# Mutating a minibinder against methylglyoxal synthase

The target is methylglyoxal synthase from a Chloroflexota bacterium, or possibly one domain of it.

Target sequence: MDAMESPKPLRIALISHDPQKQAMREWAVWNRGLLSRARICATGHTGKIVAEATGLEVRLLLPGPMGGDAQIAAMIAHKELDLVVFFWDPLGTQPHAADVRSLIRLAVLHDVAIACNRRTADLLVTSTMLGETGGVPASPIA

Starting binder: SAEFIYYMLKFFYDNAESYGGLEGLIEFLKEQLEEIKGKEEYAENRKYLEAVIILLEIIAEMEREQ

In silico complex, binder last:
Amino acid sequence: MDAMESPKPLRIALISHDPQKQAMREWAVWNRGLLSRARICATGHTGKIVAEATGLEVRLLLPGPMGGDAQIAAMIAHKELDLVVFFWDPLGTQPHAADVRSLIRLAVLHDVAIACNRRTADLLVTSTMLGETGGVPASPIA
Amino acid sequence: SAEFIYYMLKFFYDNAESYGGLEGLIEFLKEQLEEIKGKEEYAENRKYLEAVIILLEIIAEMEREQ
């Protein structure tokens, strides 16, 4: 155990389709206190909206269609994320947006927590960020 | 790192149809690269996109030779 003796901040990636950006903004503002203890990255447009609305430090990835989605996919595969909050649009498609299926499949494959709606995101952030479990434990695989 | 670039490349390549094929994807990414050129907030991440574009161009050339 090296510099890991102190609790590490939760590593959260934020991504949203355009119709969901207001929901993401509202979710981030509602949870600002808890998110202030996390290490946050986001696709460029989502990240700018969240940073502006909350005043929190947000590491900007590329805008989603310009590679931000690909960056999140790579972070999932590299085990660099504890939680992905991905508010995708169930009623339409973006012409150059990452395949929603691809990001969800990667999260499943690499056992990374993913929330695709506000209720799930609230539950995950409240439970893990309040310290009731001491972090996001990984279930052992037998 | 090279592994990070590999996963970005794979993500784009597997979704190339959404951009009108591999060459459409390359053209789109080059146009977007110009849009973010000079924006400090993307300077570090731009390097990954540049590397991915180069690799996609190599793949496109190999496919045209078939």

Every structure and binding effect described here was computed rather than measured.

## Step 1: R46W

R46 sat in the binder's third helix, with no assignable contacts because the starting design had no reliable docked position. The tryptophan variant scored about level with the start and was dropped. Its placement was just as uncertain, so little could be learned about this site.

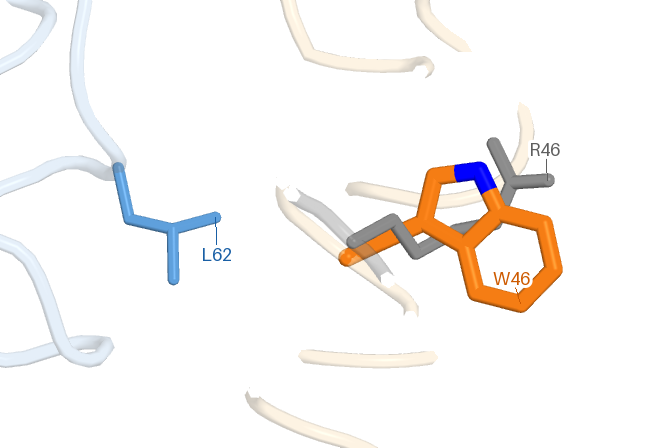
R46W near target L62, with the old side chain in gray, the new one in orange and target residues in blue. The close-ups each come from a single predicted structure, whose polar contacts are dashed; only those that persist from model to model count as bonds in the text.

## Step 2: E41D

Binder loop residue E41 likewise had no known partners. Shortening it to aspartate made no appreciable difference in silico. The binding mode remained unresolved, and glutamate stayed.

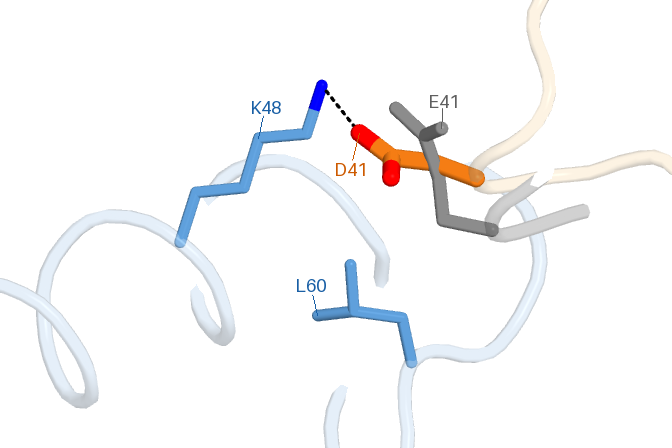
E41D with target K48 and L60.

## Step 3: L9A

L9 lay in the binder's first helix, its contacts also undefined. Alanine was predicted to bind more tightly, and L9A became the best design so far. The complex now had a defined arrangement, although A9 made no consistent contact with the target. The benefit may have been indirect, perhaps through how the binder's helices fitted together.

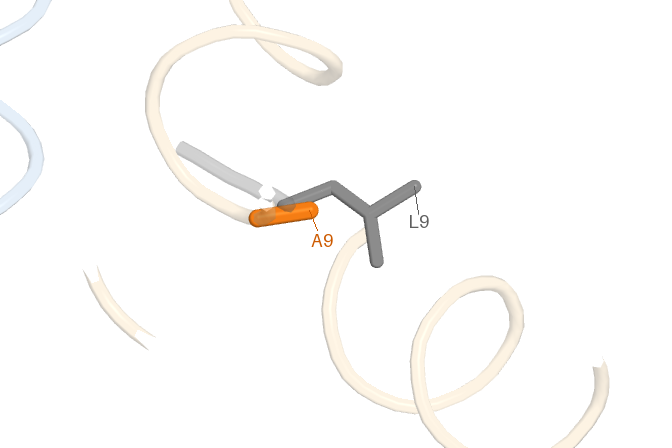
L9A, with no target residue close enough to be drawn.

## Step 4: F11L

In the L9A design, first-helix residue F11 rested against target D69, A70, A73, S102, L103 and L106. Leucine scored far below it and was rejected. The variant could no longer be placed with confidence. Leucine is hydrophobic too, so this patch probably needed the size or flat shape of the ring.

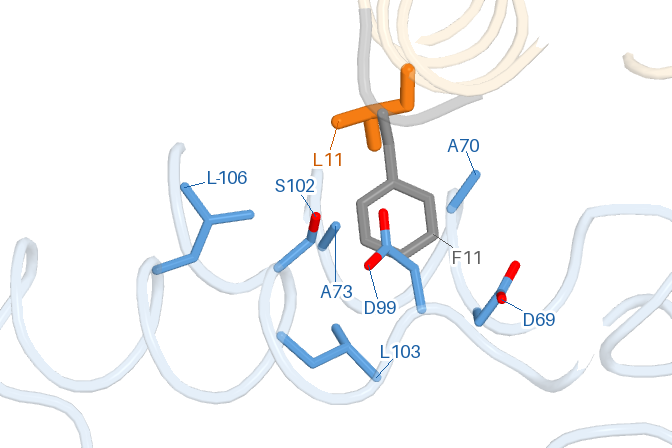
F11L with target D69, A70, A73, D99, S102, L103 and L106.

## Step 5: F11S

Serine was next to replace F11 on the same patch of helical target surface. The mutation was computed to be strongly unfavorable, so F11 stayed. Again no dependable binding mode emerged. A small polar side chain would presumably leave the target's alanines and leucines uncovered.

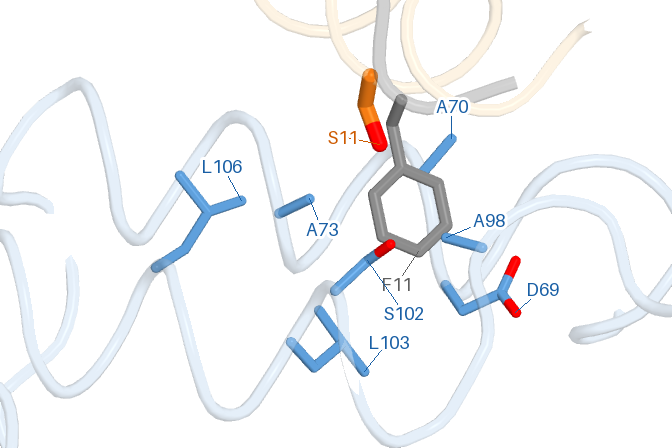
F11S with target D69, A70, A73, A98, S102, L103 and L106.

## Step 6: M8K

Binder M8, about a helical turn from F11, lay against target A70 and Q71. Lysine was expected to hurt binding badly and was discarded. The docking became uncertain, plausibly because a charged group was costly to bury where methionine had offered a flexible, nonpolar chain.

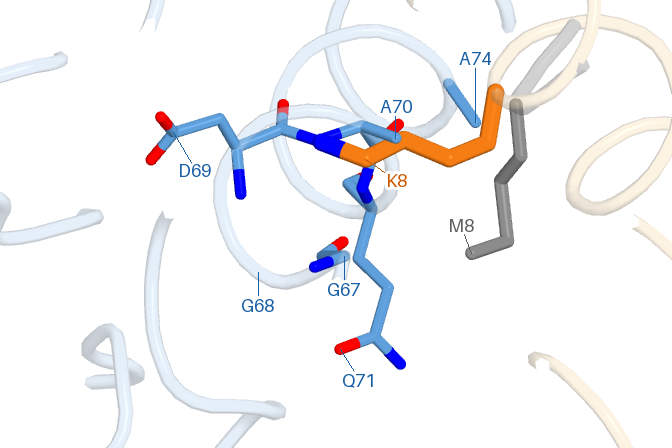
M8K laid onto the earlier design's pose, with target G67, G68, D69, A70, Q71 and A74.

## Step 7: Y7F

Y7, in the binder's first helix, leaned on target A74, A77 and H78. Phenylalanine scored about the same and was not adopted. It kept all those contacts, suggesting that the tyrosine hydroxyl contributed little.

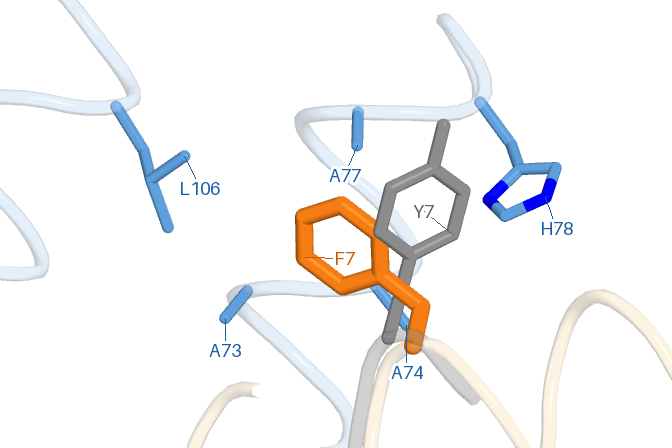
Y7F with target A73, A74, A77, H78 and L106.

## Step 8: Y19K

At the end of that helix, binder Y19 touched target H96. Predicted binding was essentially unchanged with lysine, and tyrosine remained. K19 also reached H96, so this contact apparently did not require a ring.

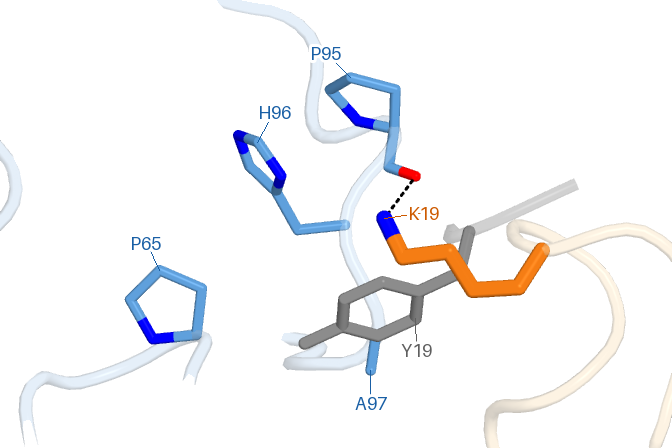
Y19K with target P65, P95, H96 and A97.

## Step 9: S18W

The neighboring binder residue, S18, only grazed target P95 and H96. Tryptophan was computed to be roughly neutral, leaving L9A the best design so far. The large ring settled against target Q94, P95 and A98, but the added contact brought no evident gain.

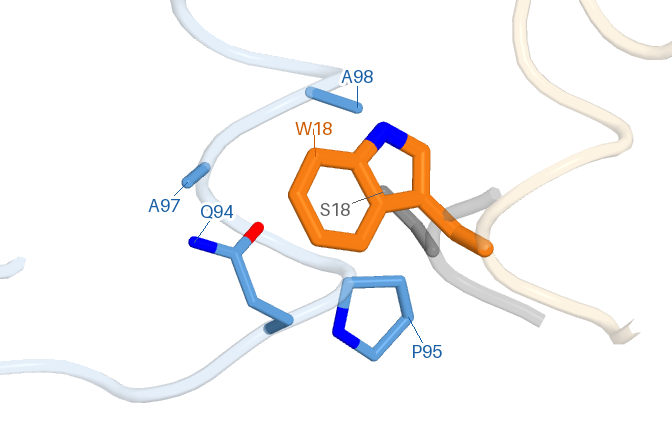
S18W with target Q94, P95, A97 and A98.

## Step 10: F12L

First-helix residue F12 contacted target G67, in a loop, and A70, in a helix. Leucine outperformed it in silico, making L9A/F12L the best design so far. L12 touched only A70, but binder S18 gained a backbone hydrogen bond to target H96, and binder L29 met target M66. A smaller hydrophobic residue may have let the surrounding surfaces sit closer.

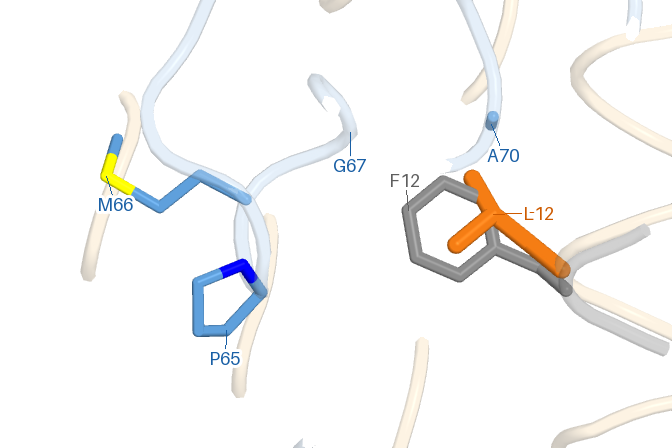
F12L with target P65, M66, G67 and A70.

## Step 11: F11V

Binder F11 now touched target A98 as well as its earlier partners. With valine there, the design was predicted to bind much more weakly, and the mutation was dropped. V11 reached only target A70 and A73, and the bond from binder S18 to target H96 disappeared. Together with leucine and serine, this suggested that smaller residues could not span the site as phenylalanine did.

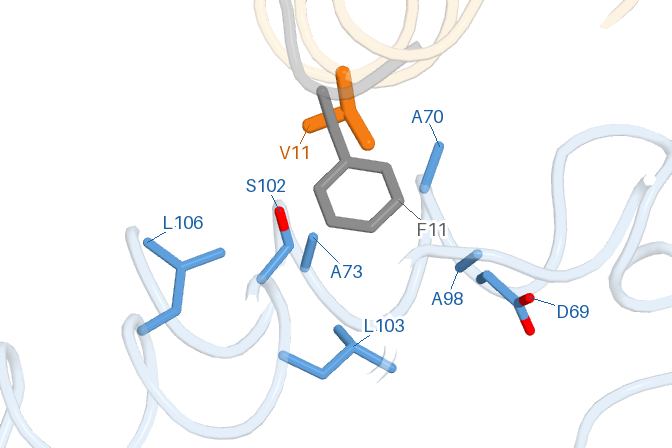
F11V with target D69, A70, A73, A98, S102, L103 and L106.

## Step 12: Y7D

Binder Y7 still lay against target A74, A77 and H78. Aspartate scored above it, and L9A/F12L/Y7D became the best design so far. D7 gave up A77, retained A74 and formed a hydrogen bond to H78. That bond likely offered more than either aromatic ring had, since a carboxylate is a good acceptor for a histidine NH.

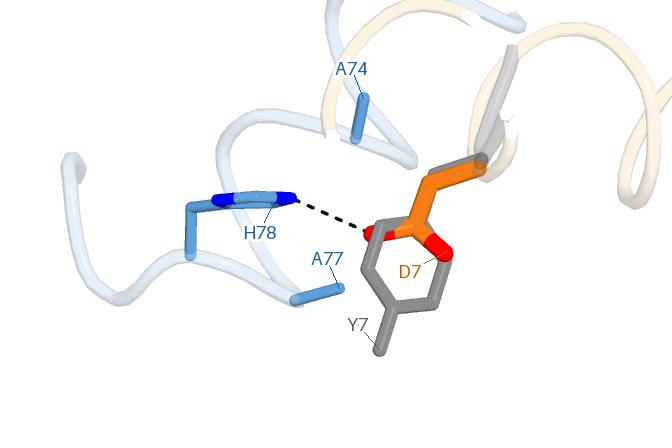
Y7D with target A74, A77 and H78.

## Step 13: R46Q

With the complex now defined, binder R46 could be seen just brushing target L62. Glutamine was computed to be unfavorable and was not kept. Q46 had no persistent target contact, and binder E41 lost its contact with target L60. Arginine may have helped position the nearby binder loop, though its own faint contact explained little.

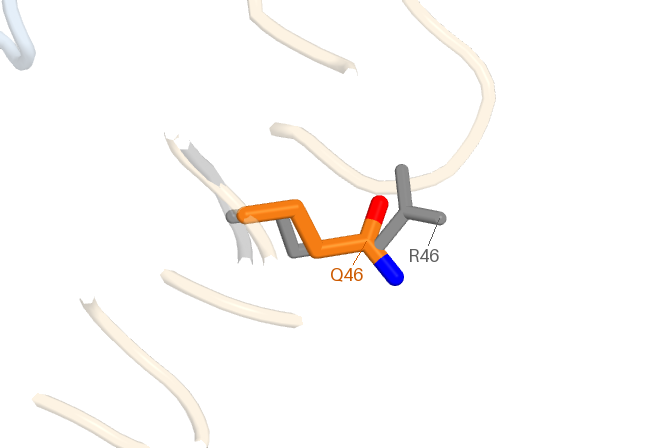
R46Q, with no target residue near enough to be shown.

## Step 14: Q32A

Q32, in the binder's second helix, sat against target loop residue M66. Alanine was expected to help a great deal, and L9A/F12L/Y7D/Q32A became the best design so far. A32 still touched M66, while binder I36 no longer did. A methyl group probably suited the nonpolar methionine better than a longer, polar side chain, although the contacts alone did not account for so large a gain.

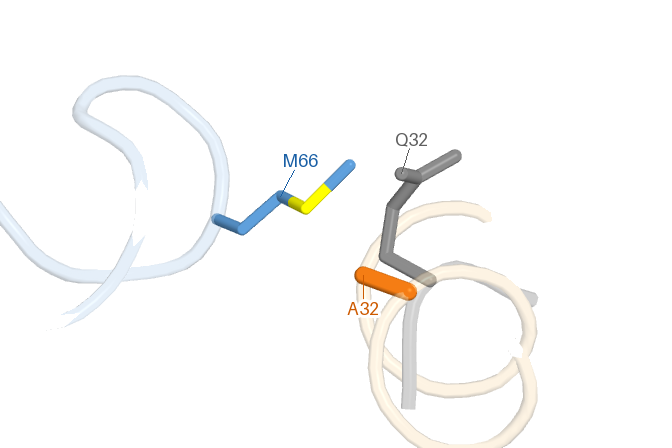
Q32A with target M66.

## Step 15: L12N

Binder L12 rested on target A70. Asparagine underperformed in silico, so leucine stayed. N12 made only marginal contact with A70. Binder F11 picked up target A98 and binder Y19 hydrogen-bonded to the backbone of target H96, but binder Y42 lost target L60. Since leucine had also beaten phenylalanine, the site seemed to prefer a medium-sized nonpolar residue.

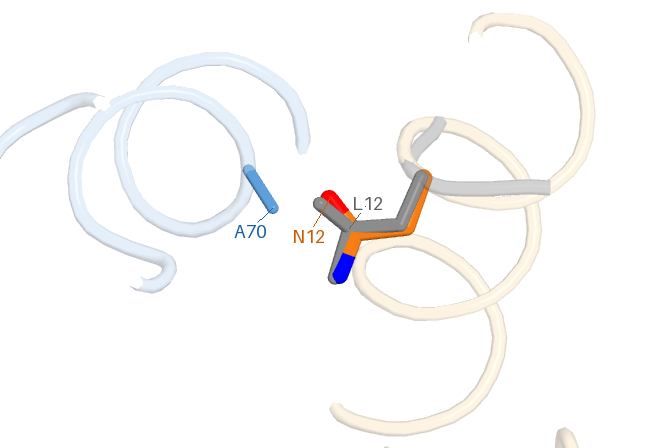
L12N with target A70.

## Step 16: Y42L

Binder loop residue Y42 spread across target G44, L60, L61, L62 and P63. Leucine scored below tyrosine and was rejected. L42 kept only a glancing contact with L61, suggesting that the broad ring was needed to cover this largely nonpolar stretch.

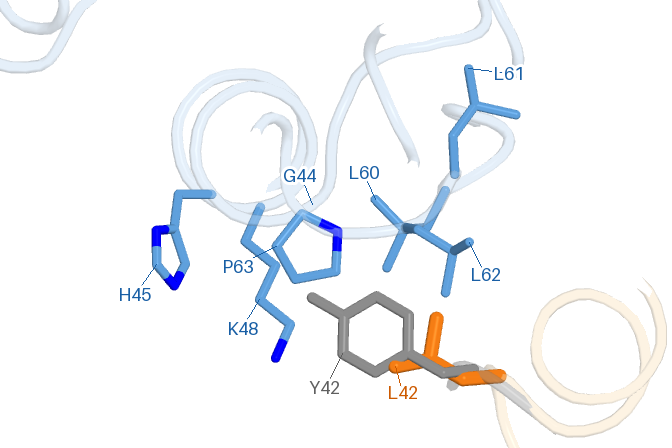
Y42L with target G44, H45, K48, L60, L61, L62 and P63.

## The best design overall

The best design was Y7D/L9A/F12L/Q32A, from step 14. It was predicted to bind far more tightly than the start, with a confidently modelled interface.

Final sequence: SAEFIYDMAKFLYDNAESYGGLEGLIEFLKEALEEIKGKEEYAENRKYLEAVIILLEIIAEMEREQ

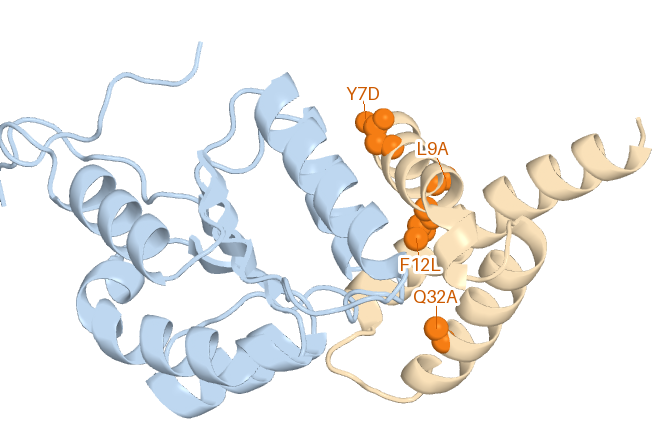
The whole final complex, with the target in pale blue, the binder in pale orange and side chains that differ from the start as orange spheres.

## What this target wants from a binder

The predictions favored large aromatics at two binder positions: F11, bridging target D69, A70 and A73 to S102, L103 and L106, and Y42, covering the target's L60–P63 loop. Around target A70, they favored uncharged, nonpolar chains, with methionine at binder position 8 and leucine at 12. Target M66, surrounded by binder F28, L29 and A32, was best met by a small residue at 32. Target H78 was better served by a hydrogen-bonding aspartate at binder position 7 than by a ring. Alanine at 9 and arginine at 46 were also preferred, possibly for indirect reasons.

Other modelled contacts were less well tested. Binder F4 lay against target Q71, A74, M75 and H78, and binder E41 formed a salt bridge with target K48. Hydrogen bonds joined binder N15 to target S102, binder Y19 to the backbone of target P65, and binder N45 to target Q71 and the L60 backbone.

The predictions argued against shrinking binder positions 11 or 42, placing lysine at 8, or using a polar amide at 12 or 32. Extra bulk at 18 brought no predicted benefit.